# Antibody mutations at the interface with a plant UBA domain-containing protein

The target was a UBA domain-containing protein from Mesangiospermae: MVVPEVDKKLLEELEGMGFPTARATRPLHYSGNSSLEAAENWVVEHESDTDIDEMPMVPASTKVEASKPSLTPEEVKAKQKELR

The starting antibody Fv, numbered sequentially along each chain: VH: DVQLQESGPSLVKPSQTLSLTCSVTGDSITRNGWSWIRKFPGNRLEYMGYVYYNGNTYYNPSLKSRISITRDTSKNQYYLDLNSVTTEDTATYYCANSNLGYWGQGTLVTVSA VL: DIVLTQSPATLSVTPGNSVSLSCRASQSIYNVLHWYQQKSHESPRLLIKAASERMSGIPSRFSGSGSGTDFTLSINSVETEDFGMYFCQQDLTLLITFGGGTKLEIK

Predicted complex (target, then binder):
């Protein structure tokens, strides 16, 4: 298991806004690793999750494809609906 | 160029509130998070808390709600209030951005009767 | 809380020699470990971010290594301006913590 690769510029932006590294990495990974707005919206929607401050971990094989398998905003919404 | 400067009294009596100002130039305080850190005699650093870009705050639990961090966006300043101080609160106080890359010069605050 | 333990507390060195400073975390913090230098009467200066990323303007004689719980700051060929305090710091989660520091002093 390894830490998923996320966009370094976006990570640094979230950290500069006040988010500790785990709380910055997790939203980027699960919101599609594509925009600050998507990551911010993800944090707002998940701020009461018990794992919000956990560093996300993925199998090493998925790290090779981290830029591709990140969830899009549409996939995030579908997953949230599934989790009701 | 982001610059931070602490200001406030250098001497505070026990049981009073320690109040400090951080003036920020070179960036808007609404674009970033901003922190307060203190260094005790003996070189121990303690992270006190921060204010997020949106005004939300996080405080070190060890300060037991004695701490308040607020900001005035029109003045580009943020503030530390520490209530009910004792001599154990004597320290050099720093303001810094949230990732601690930019620090103020620090201000020594002595708590003494 | 994530406790950072720095060793040694004091390190005496003759300029020109190389040194290594240790920081050990009480739990895995991955690479989320940062190194600061603080000289007398100055504020801390960020040297190394994320265990190994040297900040702009920091001399190449400074390097960082490690991940997980064990981290090292190395200074090759110490210069007289390098003497002072060195702190490690982590910001993996909400409570940011610092190590107790290593004092680098002239032998």
């Amino acid at each position: 298991m390894v830490v998923p690769e996320v966009d370094k510029k976006l990570l640094e932006e979230l950290e500069g806004m006040g988010f500790p590294t785990a709380r910055a990495t997790r939203p980027l990974h699960y919101s599609g690793n594509s925009s600050l707005e998507a990551a911010e919206n993800w944090v707002v929607e998940h701020e009461s999750d018990t794992d919000i401050d956990e560093m996300p971990m993925v199998p090493a094989s998925t790290k090779v494809e981290a830029s591709k398998p990140s969830l899009t905003p549409e996939e995030v919404k579908a997953k949230q609906k599934e989790l009701r | 160029d982001v610059q931070l400067q602490e200001s406030g009294p250098s001497l505070v009596k026990p049981s009073q509130t320690l109040s400090l100002t951080c003036s920020v130039t070179g960036d808007s305080i609404t674009r970033n998070g901003w922190s307060w850190i203190r260094k005790f005699p003996g070189n121990r650093l303690e992270y006190m808390g921060y204010v997020y870009y949106n005004g939300n705050t996080y405080y070190n639990p060890s300060l037991k709600s004695r701490i308040s961090i607020t900001r005035d966006t029109s003045k580009n300043q943020y503030y530390l209030d520490l209530n009910s101080v004792t001599t154990e609160d004597t320290a050099t106080y720093y303001c810094a951005n949230s990732n601690l890359g930019y620090w103020g010069q620090g201000t020594l605050v002595t708590v003494s009767a | 809380d994530i406790v950072l333990t720095q060793s040694p507390a004091t390190l005496s060195v003759t300029p020109g020699n190389s040194v290594s400073l240790s920081c050990r975390a009480s739990q895995s913090i991955y690479n989320v470990l940062h190194w600061y230098q603080q000289k007398s009467h100055e504020s801390p200066r960020l040297l190394i971010k994320a265990a190994s990323e040297r900040m702009s303007g920091i001399p190449s004689r400074f390097s960082g290594s490690g991940s997980g719980t064990d981290f090292t700051l190395s200074i090759n060929s110490v210069e007289t301006e390098d003497f002072g305090m060195y702190f490690c710091q982590q910001d993996l989660t909400l409570l940011i913590t610092f190590g107790g520091g290593t004092k680098l002093e002239i032998k």

Nothing here was measured in a binding experiment; all structures and outcomes came from computational prediction.

## The heavy chain around target Gly16

The first mutant combined heavy-chain p.Asn32Leu and p.Leu100Val, and it came out ahead of the starting design in the prediction. In CDR-H1, Asn32 had only grazed target Gly16 and Met17, whereas leucine settled against Gly16. Glycine leaves the helix backbone exposed, which may suit a nonpolar neighbor. In CDR-H3, Val100 brushed Gly16 where Leu100 had made no steady contact.

Heavy-chain Ser98 lost its hydrogen bonds to the backbone of target Glu15 and Gly16, but Asn97 in the same loop gained one to Gly16 and Asn99 met Glu15. Neither mutation could be credited alone, and both were carried forward as the reference, the best design so far.

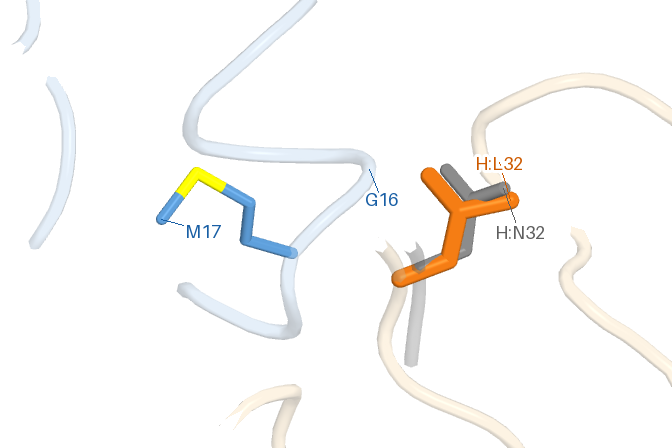
Heavy-chain p.Asn32Leu beside target Gly16 and Met17, with the old side chain in gray, the new one in orange and the target residues in blue. Only one of the repeated predictions is pictured each time, with dashes for its possible hydrogen bonds; only those that persist from model to model count as bonds in the text.

With heavy-chain p.Leu32Glu and p.Tyr52Glu, the prediction fell far behind the reference. The antibody could no longer be placed reliably on the target. Leu32 had covered target Gly16, and Tyr52 in CDR-H2 had lain against target Gly18 and Phe19. Putting carboxylates against this uncharged patch may have been costly, since they give up water reluctantly.

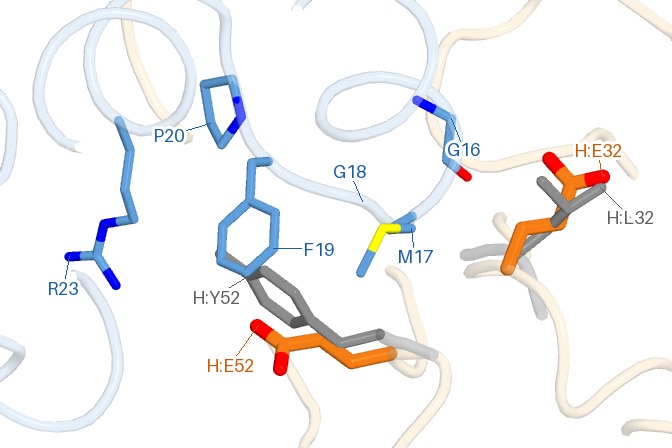
Heavy-chain p.Tyr52Glu and p.Leu32Glu, overlaid on the earlier pose, near target Gly16, Gly18 and Phe19.

## The light chain around target Pro20 to Ala22

Light-chain p.Val32Phe with p.Leu92Val also came out far behind, with no dependable binding mode. Val32 in CDR-L1 had rested on target Thr21. Leu92 in CDR-L3 had covered target Ala22 while forming backbone hydrogen bonds with Thr21 and Ala22. Phenylalanine may have crowded this close approach, or the shorter, beta-branched valine may have fitted it poorly.

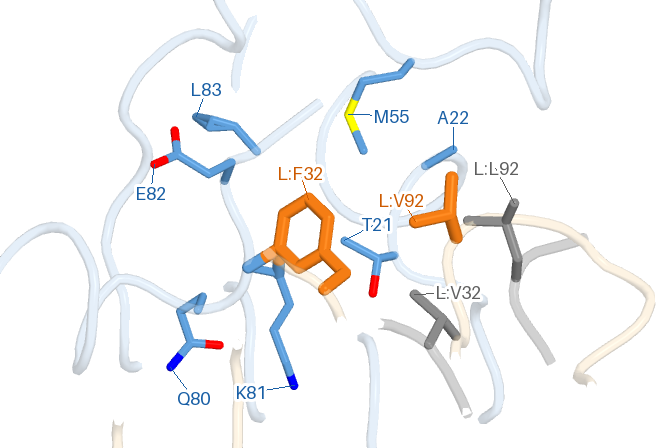
Light-chain p.Leu92Val and p.Val32Phe with target residues including Thr21, Ala22 and Met55.

On its own, light-chain p.Leu94Ile finished about level with the reference. This CDR-L3 residue lay against target Pro20 before and after, suggesting that the proline ring accepted either similarly sized hydrocarbon. Leu94 stayed.

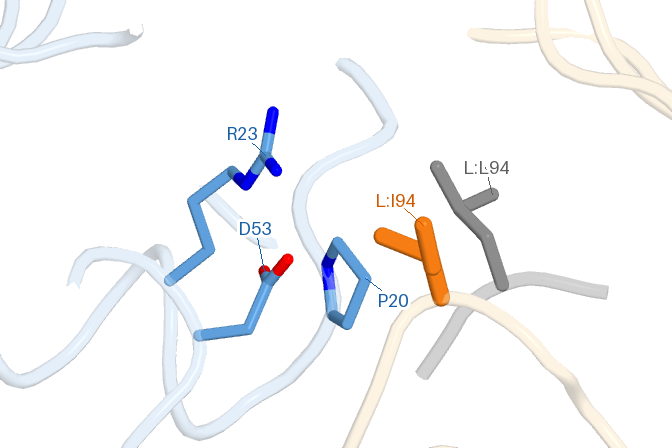
Light-chain p.Leu94Ile beside target Pro20, Arg23 and Asp53.

## CDR-H2 and the patch at target Met17 and Phe19

A mutant carrying heavy-chain p.Tyr53Phe and p.Asn99Leu plus light-chain p.Glu53Ala and p.Leu94Val came out behind. Heavy-chain Phe53 preserved the tyrosine's contacts with target Met17 and Phe19, including the backbone hydrogen bond to Met17. Heavy-chain Leu99 still met target Glu15, and light-chain Val94 still met target Pro20.

The clearer changes were electrostatic. Alanine at light-chain position 53, in CDR-L2, removed a salt bridge to target Lys8, although it also removed a like-charge approach to target Glu12. Light-chain Asp91 ended up near the similarly negative target Glu15, and light-chain Leu92 lost its hydrogen bond to target Thr21. Any of these could have contributed.

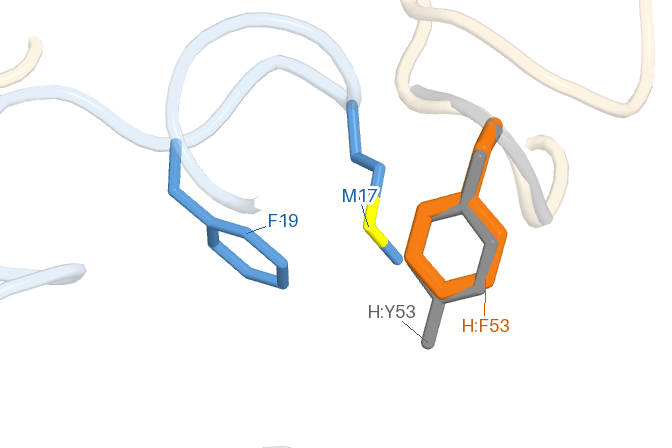
Heavy-chain p.Tyr53Phe against target Met17 and Phe19.

Heavy-chain p.Tyr53Leu alone landed far behind the reference. Leucine still touched target Met17, but the Phe19 contact and the backbone hydrogen bond to Met17 were gone. Heavy-chain Tyr50 also let go of target Gly18, and light-chain Leu92 lost its bond to target Thr21. New contacts, from heavy-chain Asn99 to the target Glu15 backbone and from light-chain Leu92 to target Met55, did not compensate. Since phenylalanine had preserved the local contacts, the aromatic ring seemed to matter more than the hydroxyl.

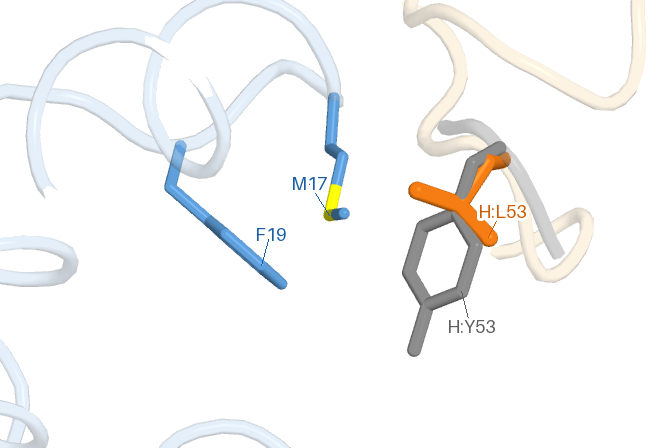
Heavy-chain p.Tyr53Leu with target Met17 and Phe19.

Next came heavy-chain p.Leu32Ile and p.Tyr52Pro with light-chain p.Leu92Phe and p.Thr93Pro, a combination that trailed by a wide margin. No trustworthy complex emerged. In the reference, the heavy-chain pair had touched target Gly16, Gly18 and Phe19, and the light-chain pair had reached target Thr21, Ala22 and Asp53. Proline restricts the backbone and lacks an amide hydrogen, so either new proline might have distorted its loop.

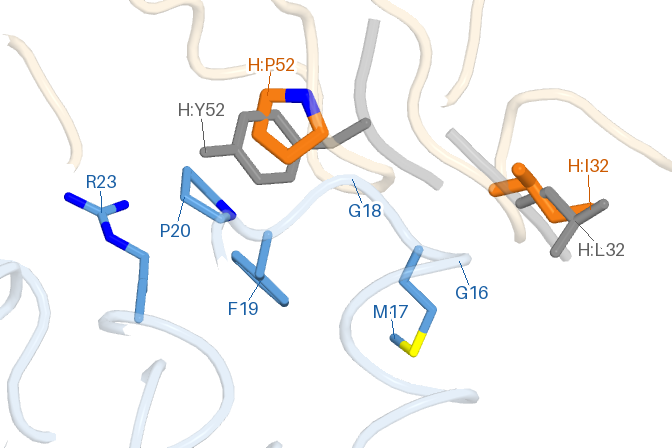
Heavy-chain p.Tyr52Pro and p.Leu32Ile near target Gly16, Gly18 and Phe19.

## CDR-L3 and the other loops along target Glu15 to Ala22

Light-chain p.Asp91Pro came out ahead in the prediction and became part of the reference. Its backbone hydrogen bond to target Thr21 survived, as proline can still accept one through its carbonyl. Heavy-chain Asn99 gained a hydrogen bond to the target Glu15 backbone and light-chain Lys49 gained a salt bridge to target Glu12, while heavy-chain Gly33 lost a backbone bond to target Met17. Proline may have steadied CDR-L3 in a useful shape, and removing a negative charge near an acidic target surface may also have helped.

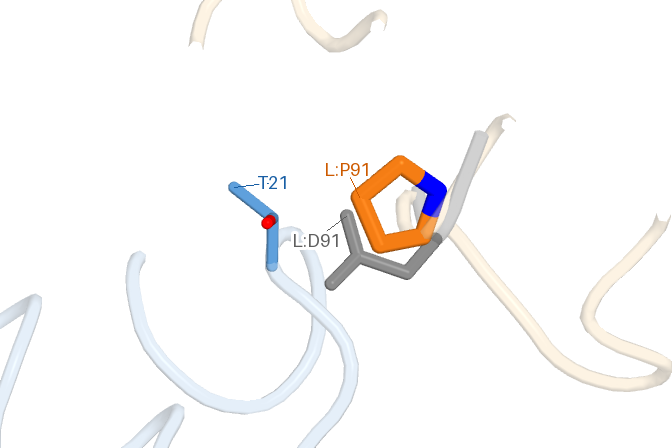
Light-chain p.Asp91Pro beside target Thr21.

Combining heavy-chain p.Arg31Lys and p.Tyr52Leu with light-chain p.Leu92Lys and p.Thr93Phe put the mutant far behind. Its position on the target was uncertain. Heavy-chain Arg31 and light-chain Thr93 had only skimmed target Met17 and Pro20, respectively. The likelier liabilities were losing the Tyr52 ring over target Gly18 and Phe19 and bringing a charged lysine to target Ala22.

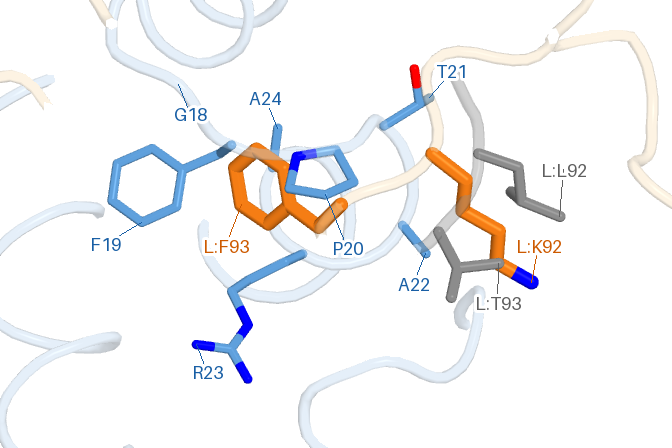
Light-chain p.Leu92Lys and p.Thr93Phe, superimposed on the earlier pose, near target Pro20, Thr21 and Ala22.

Heavy-chain p.Arg31Trp, p.Tyr52Trp and p.Asn99Tyr, together with light-chain p.Lys49Tyr, came out far behind as well. Again there was no reliable docking. Arg31 had lightly touched target Met17, Tyr52 had covered target Gly18 and Phe19, and Asn99 had bonded to the target Glu15 backbone. Larger rings may not have fitted so close to the target's main chain, and tyrosine could not replace the salt bridge from the framework residue Lys49 to target Glu12.

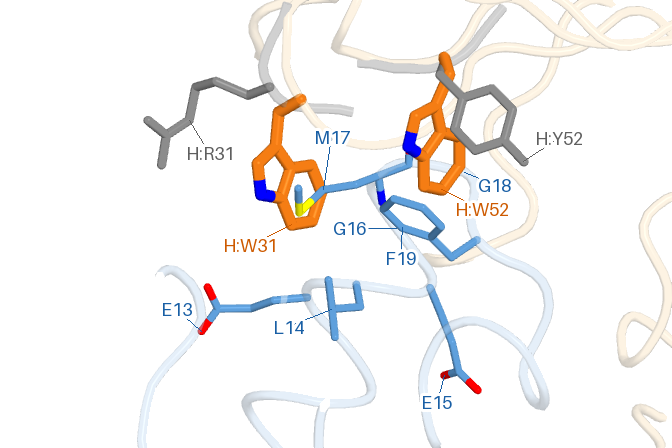
Heavy-chain p.Tyr52Trp and p.Arg31Trp, placed on the earlier pose, along target Glu13 to Phe19.

Another mutant joined heavy-chain p.Gly33Ser to light-chain p.Tyr30Leu, p.Leu92Ile and p.Leu94Ala, and it dropped far behind the reference. The prediction settled on no credible arrangement. Gly33 had bonded backbone to backbone with target Gly16, where even a small side chain might intrude. Tyr30 in CDR-L1 had spanned target Val3, Met55 and Met57, a hydrophobic patch that leucine would probably cover less fully. The other mutations reshaped or trimmed the side chains facing target Ala22 and Pro20.

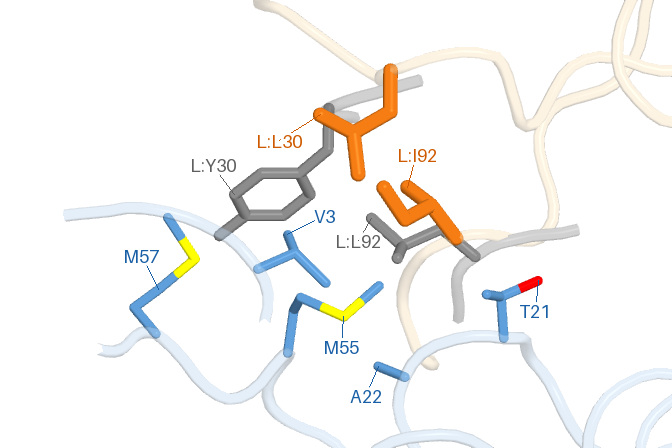
Light-chain p.Leu92Ile and p.Tyr30Leu with target Val3, Thr21, Ala22, Met55 and Met57.

For heavy-chain p.Gly33Tyr and p.Tyr52Lys with light-chain p.Glu53Tyr and p.Ile96Leu, the prediction was likewise far behind. It gave no convincing complex. The mutant put a large ring where Gly33 had approached target Gly16, placed a charge where Tyr52 had covered target Gly18 and Phe19, and removed the acid paired with target Lys8. Ile96 had made no steady contact, making it a less obvious suspect.

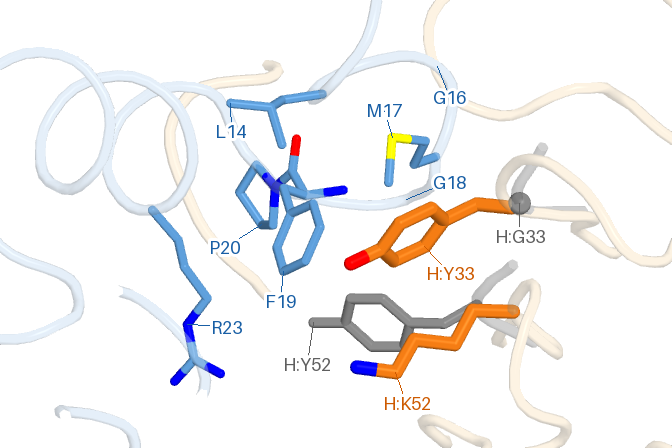
Heavy-chain p.Gly33Tyr and p.Tyr52Lys, overlaid on the earlier pose, near target Gly16, Gly18 and Phe19.

## CDR-H3 and CDR-H1 around target Glu15

Heavy-chain p.Trp34Met and p.Asn99Leu with light-chain p.Leu94Ile and p.Leu95Pro came out ahead, and all were carried into the reference. Leu99 gave up the asparagine's hydrogen bond but lay across target Glu15 and Gly18. Heavy-chain Asn97 picked up a bond to the Glu15 backbone, and heavy-chain Val100 closed against that residue. Heavy-chain Tyr50 moved from target Gly18 to Pro20, while heavy-chain Leu32 loosened from target Gly16.

Light-chain Ile94 only brushed target Pro20 and Asp53. The Met34 and Pro95 positions made no steady target contact before or after, so any effect there was presumably indirect. Closer CDR-H3 packing was a plausible explanation, but Leu99 had also appeared in an earlier mutant that fell behind and could not take the credit alone.

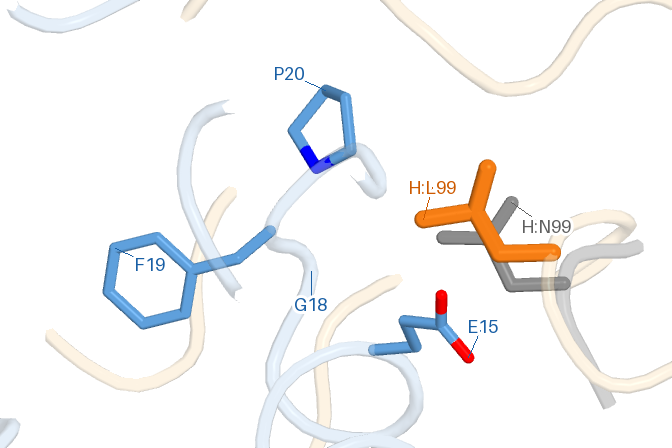
Heavy-chain p.Asn99Leu with target Glu15, Gly18, Phe19 and Pro20.

Pairing heavy-chain p.Leu99Glu with light-chain p.Leu92Ser left the mutant far behind. The antibody shifted on the target. Glu99 touched target Glu15 and Pro20 rather than Glu15 and Gly18, bringing acidic side chains together. Ser92 lost the backbone hydrogen bonds to target Thr21 and Ala22 and only skimmed Ala22 and Met55, which leucine had covered. Either mutation might have prompted the shift.

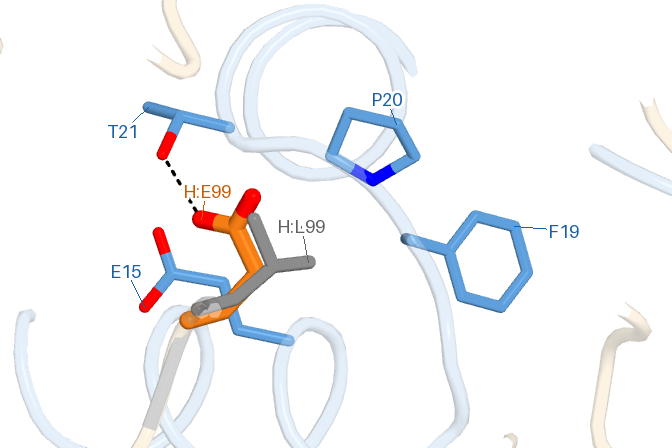
Heavy-chain p.Leu99Glu with target Glu15, Phe19, Pro20 and Thr21, with the old binder overlaid on the new pose.

The single mutation heavy-chain p.Leu32Tyr came out behind. Both residues merely grazed target Gly16 and Met17, but CDR-H3 changed: Asn97 lost its bonds to the backbone of target Glu15 and Gly16, and Leu99 left Glu15. Heavy-chain Tyr50 and Ser98 gained contacts with target Gly18 and Gly16, respectively, while light-chain Glu53 approached the like-charged target Glu12. The bigger ring may have disturbed the neighboring loop.

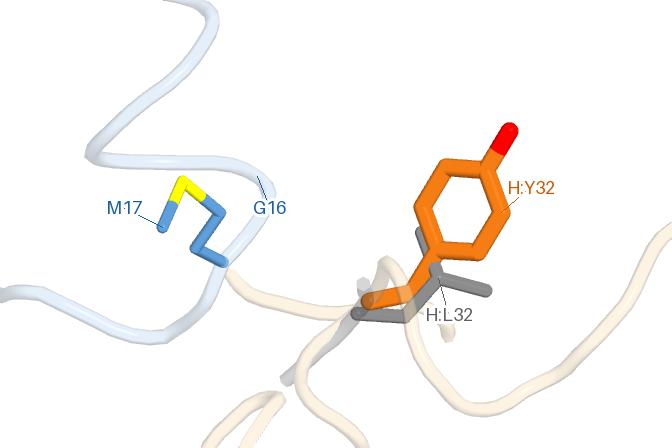
Heavy-chain p.Leu32Tyr beside target Gly16 and Met17.

With heavy-chain p.Leu99Val and light-chain p.Glu53Leu, the prediction again fell behind the reference. The shorter Val99 kept target Glu15 but no longer reached Gly18, and Leu53 could only brush target Lys8 where glutamate had formed a salt bridge. Light-chain Ile96 also lost contact with target Pro20. A new salt bridge from heavy-chain Arg31 to target Glu40 did not make up the difference.

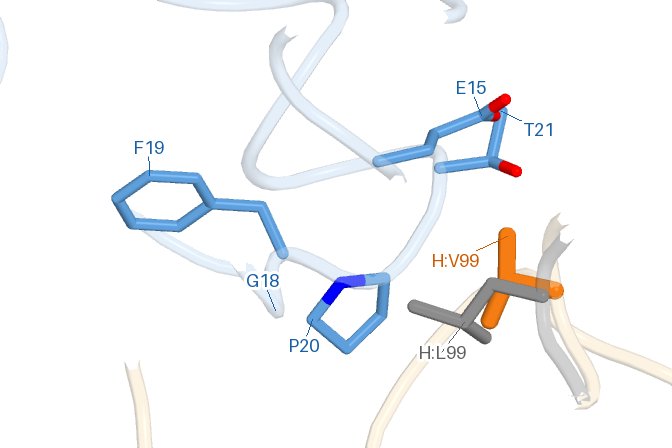
Heavy-chain p.Leu99Val near target Glu15, Gly18 and Pro20.

## The resulting interface

The best design carried heavy-chain p.Asn32Leu, p.Trp34Met, p.Asn99Leu and p.Leu100Val, with light-chain p.Asp91Pro, p.Leu94Ile and p.Leu95Pro. It came out far ahead of the start, with a confidently predicted interface.

Its sequences were: VH: DVQLQESGPSLVKPSQTLSLTCSVTGDSITRLGMSWIRKFPGNRLEYMGYVYYNGNTYYNPSLKSRISITRDTSKNQYYLDLNSVTTEDTATYYCANSLVGYWGQGTLVTVSA VL: DIVLTQSPATLSVTPGNSVSLSCRASQSIYNVLHWYQQKSHESPRLLIKAASERMSGIPSRFSGSGSGTDFTLSINSVETEDFGMYFCQQPLTIPITFGGGTKLEIK

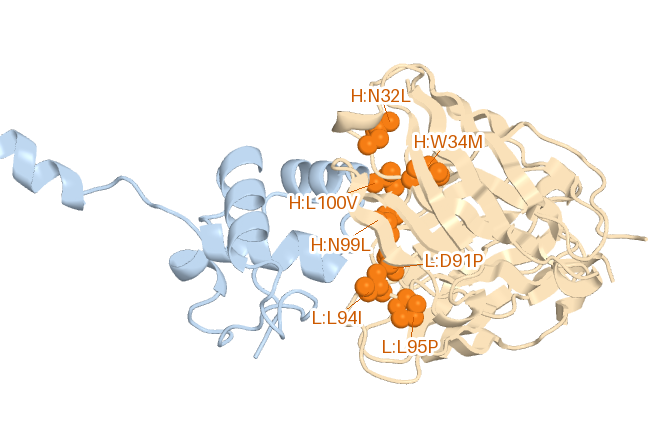
The whole final complex, with the target in pale blue, the binder in pale orange and the side chains that differ from the start as orange spheres.

## What this target wanted from a binder

The predictions favored a close fit along target Glu15 to Ala22, with backbone hydrogen bonds from heavy-chain Gly33, Tyr53 and Asn97 and from light-chain Pro91 and Leu92. The clearest preferences, each shown by a single mutation, were an aromatic ring over leucine at heavy-chain 53, leucine over tyrosine at heavy-chain 32, and proline over aspartate at light-chain 91. Light-chain 94 accepted leucine or isoleucine.

Combined mutants gave less certain support for heavy-chain Tyr52 over target Gly18 and Phe19, and for light-chain Leu92 over target Ala22 and Met55. Every mutant altering either fell far behind, though neither was changed alone. The best design also placed the aliphatic heavy-chain Leu99 and Val100 against target Glu15, and light-chain Tyr30 over target Val3, Met55 and Met57. Its light-chain Lys49 and Glu53 paired with target Glu15 and Lys8, respectively.

With the same caution, the predictions argued against charged residues at heavy-chain 32, 52 or 99 and light-chain 92, against adding a side chain at heavy-chain Gly33, and against giving up the salt bridges at the edge of the interface.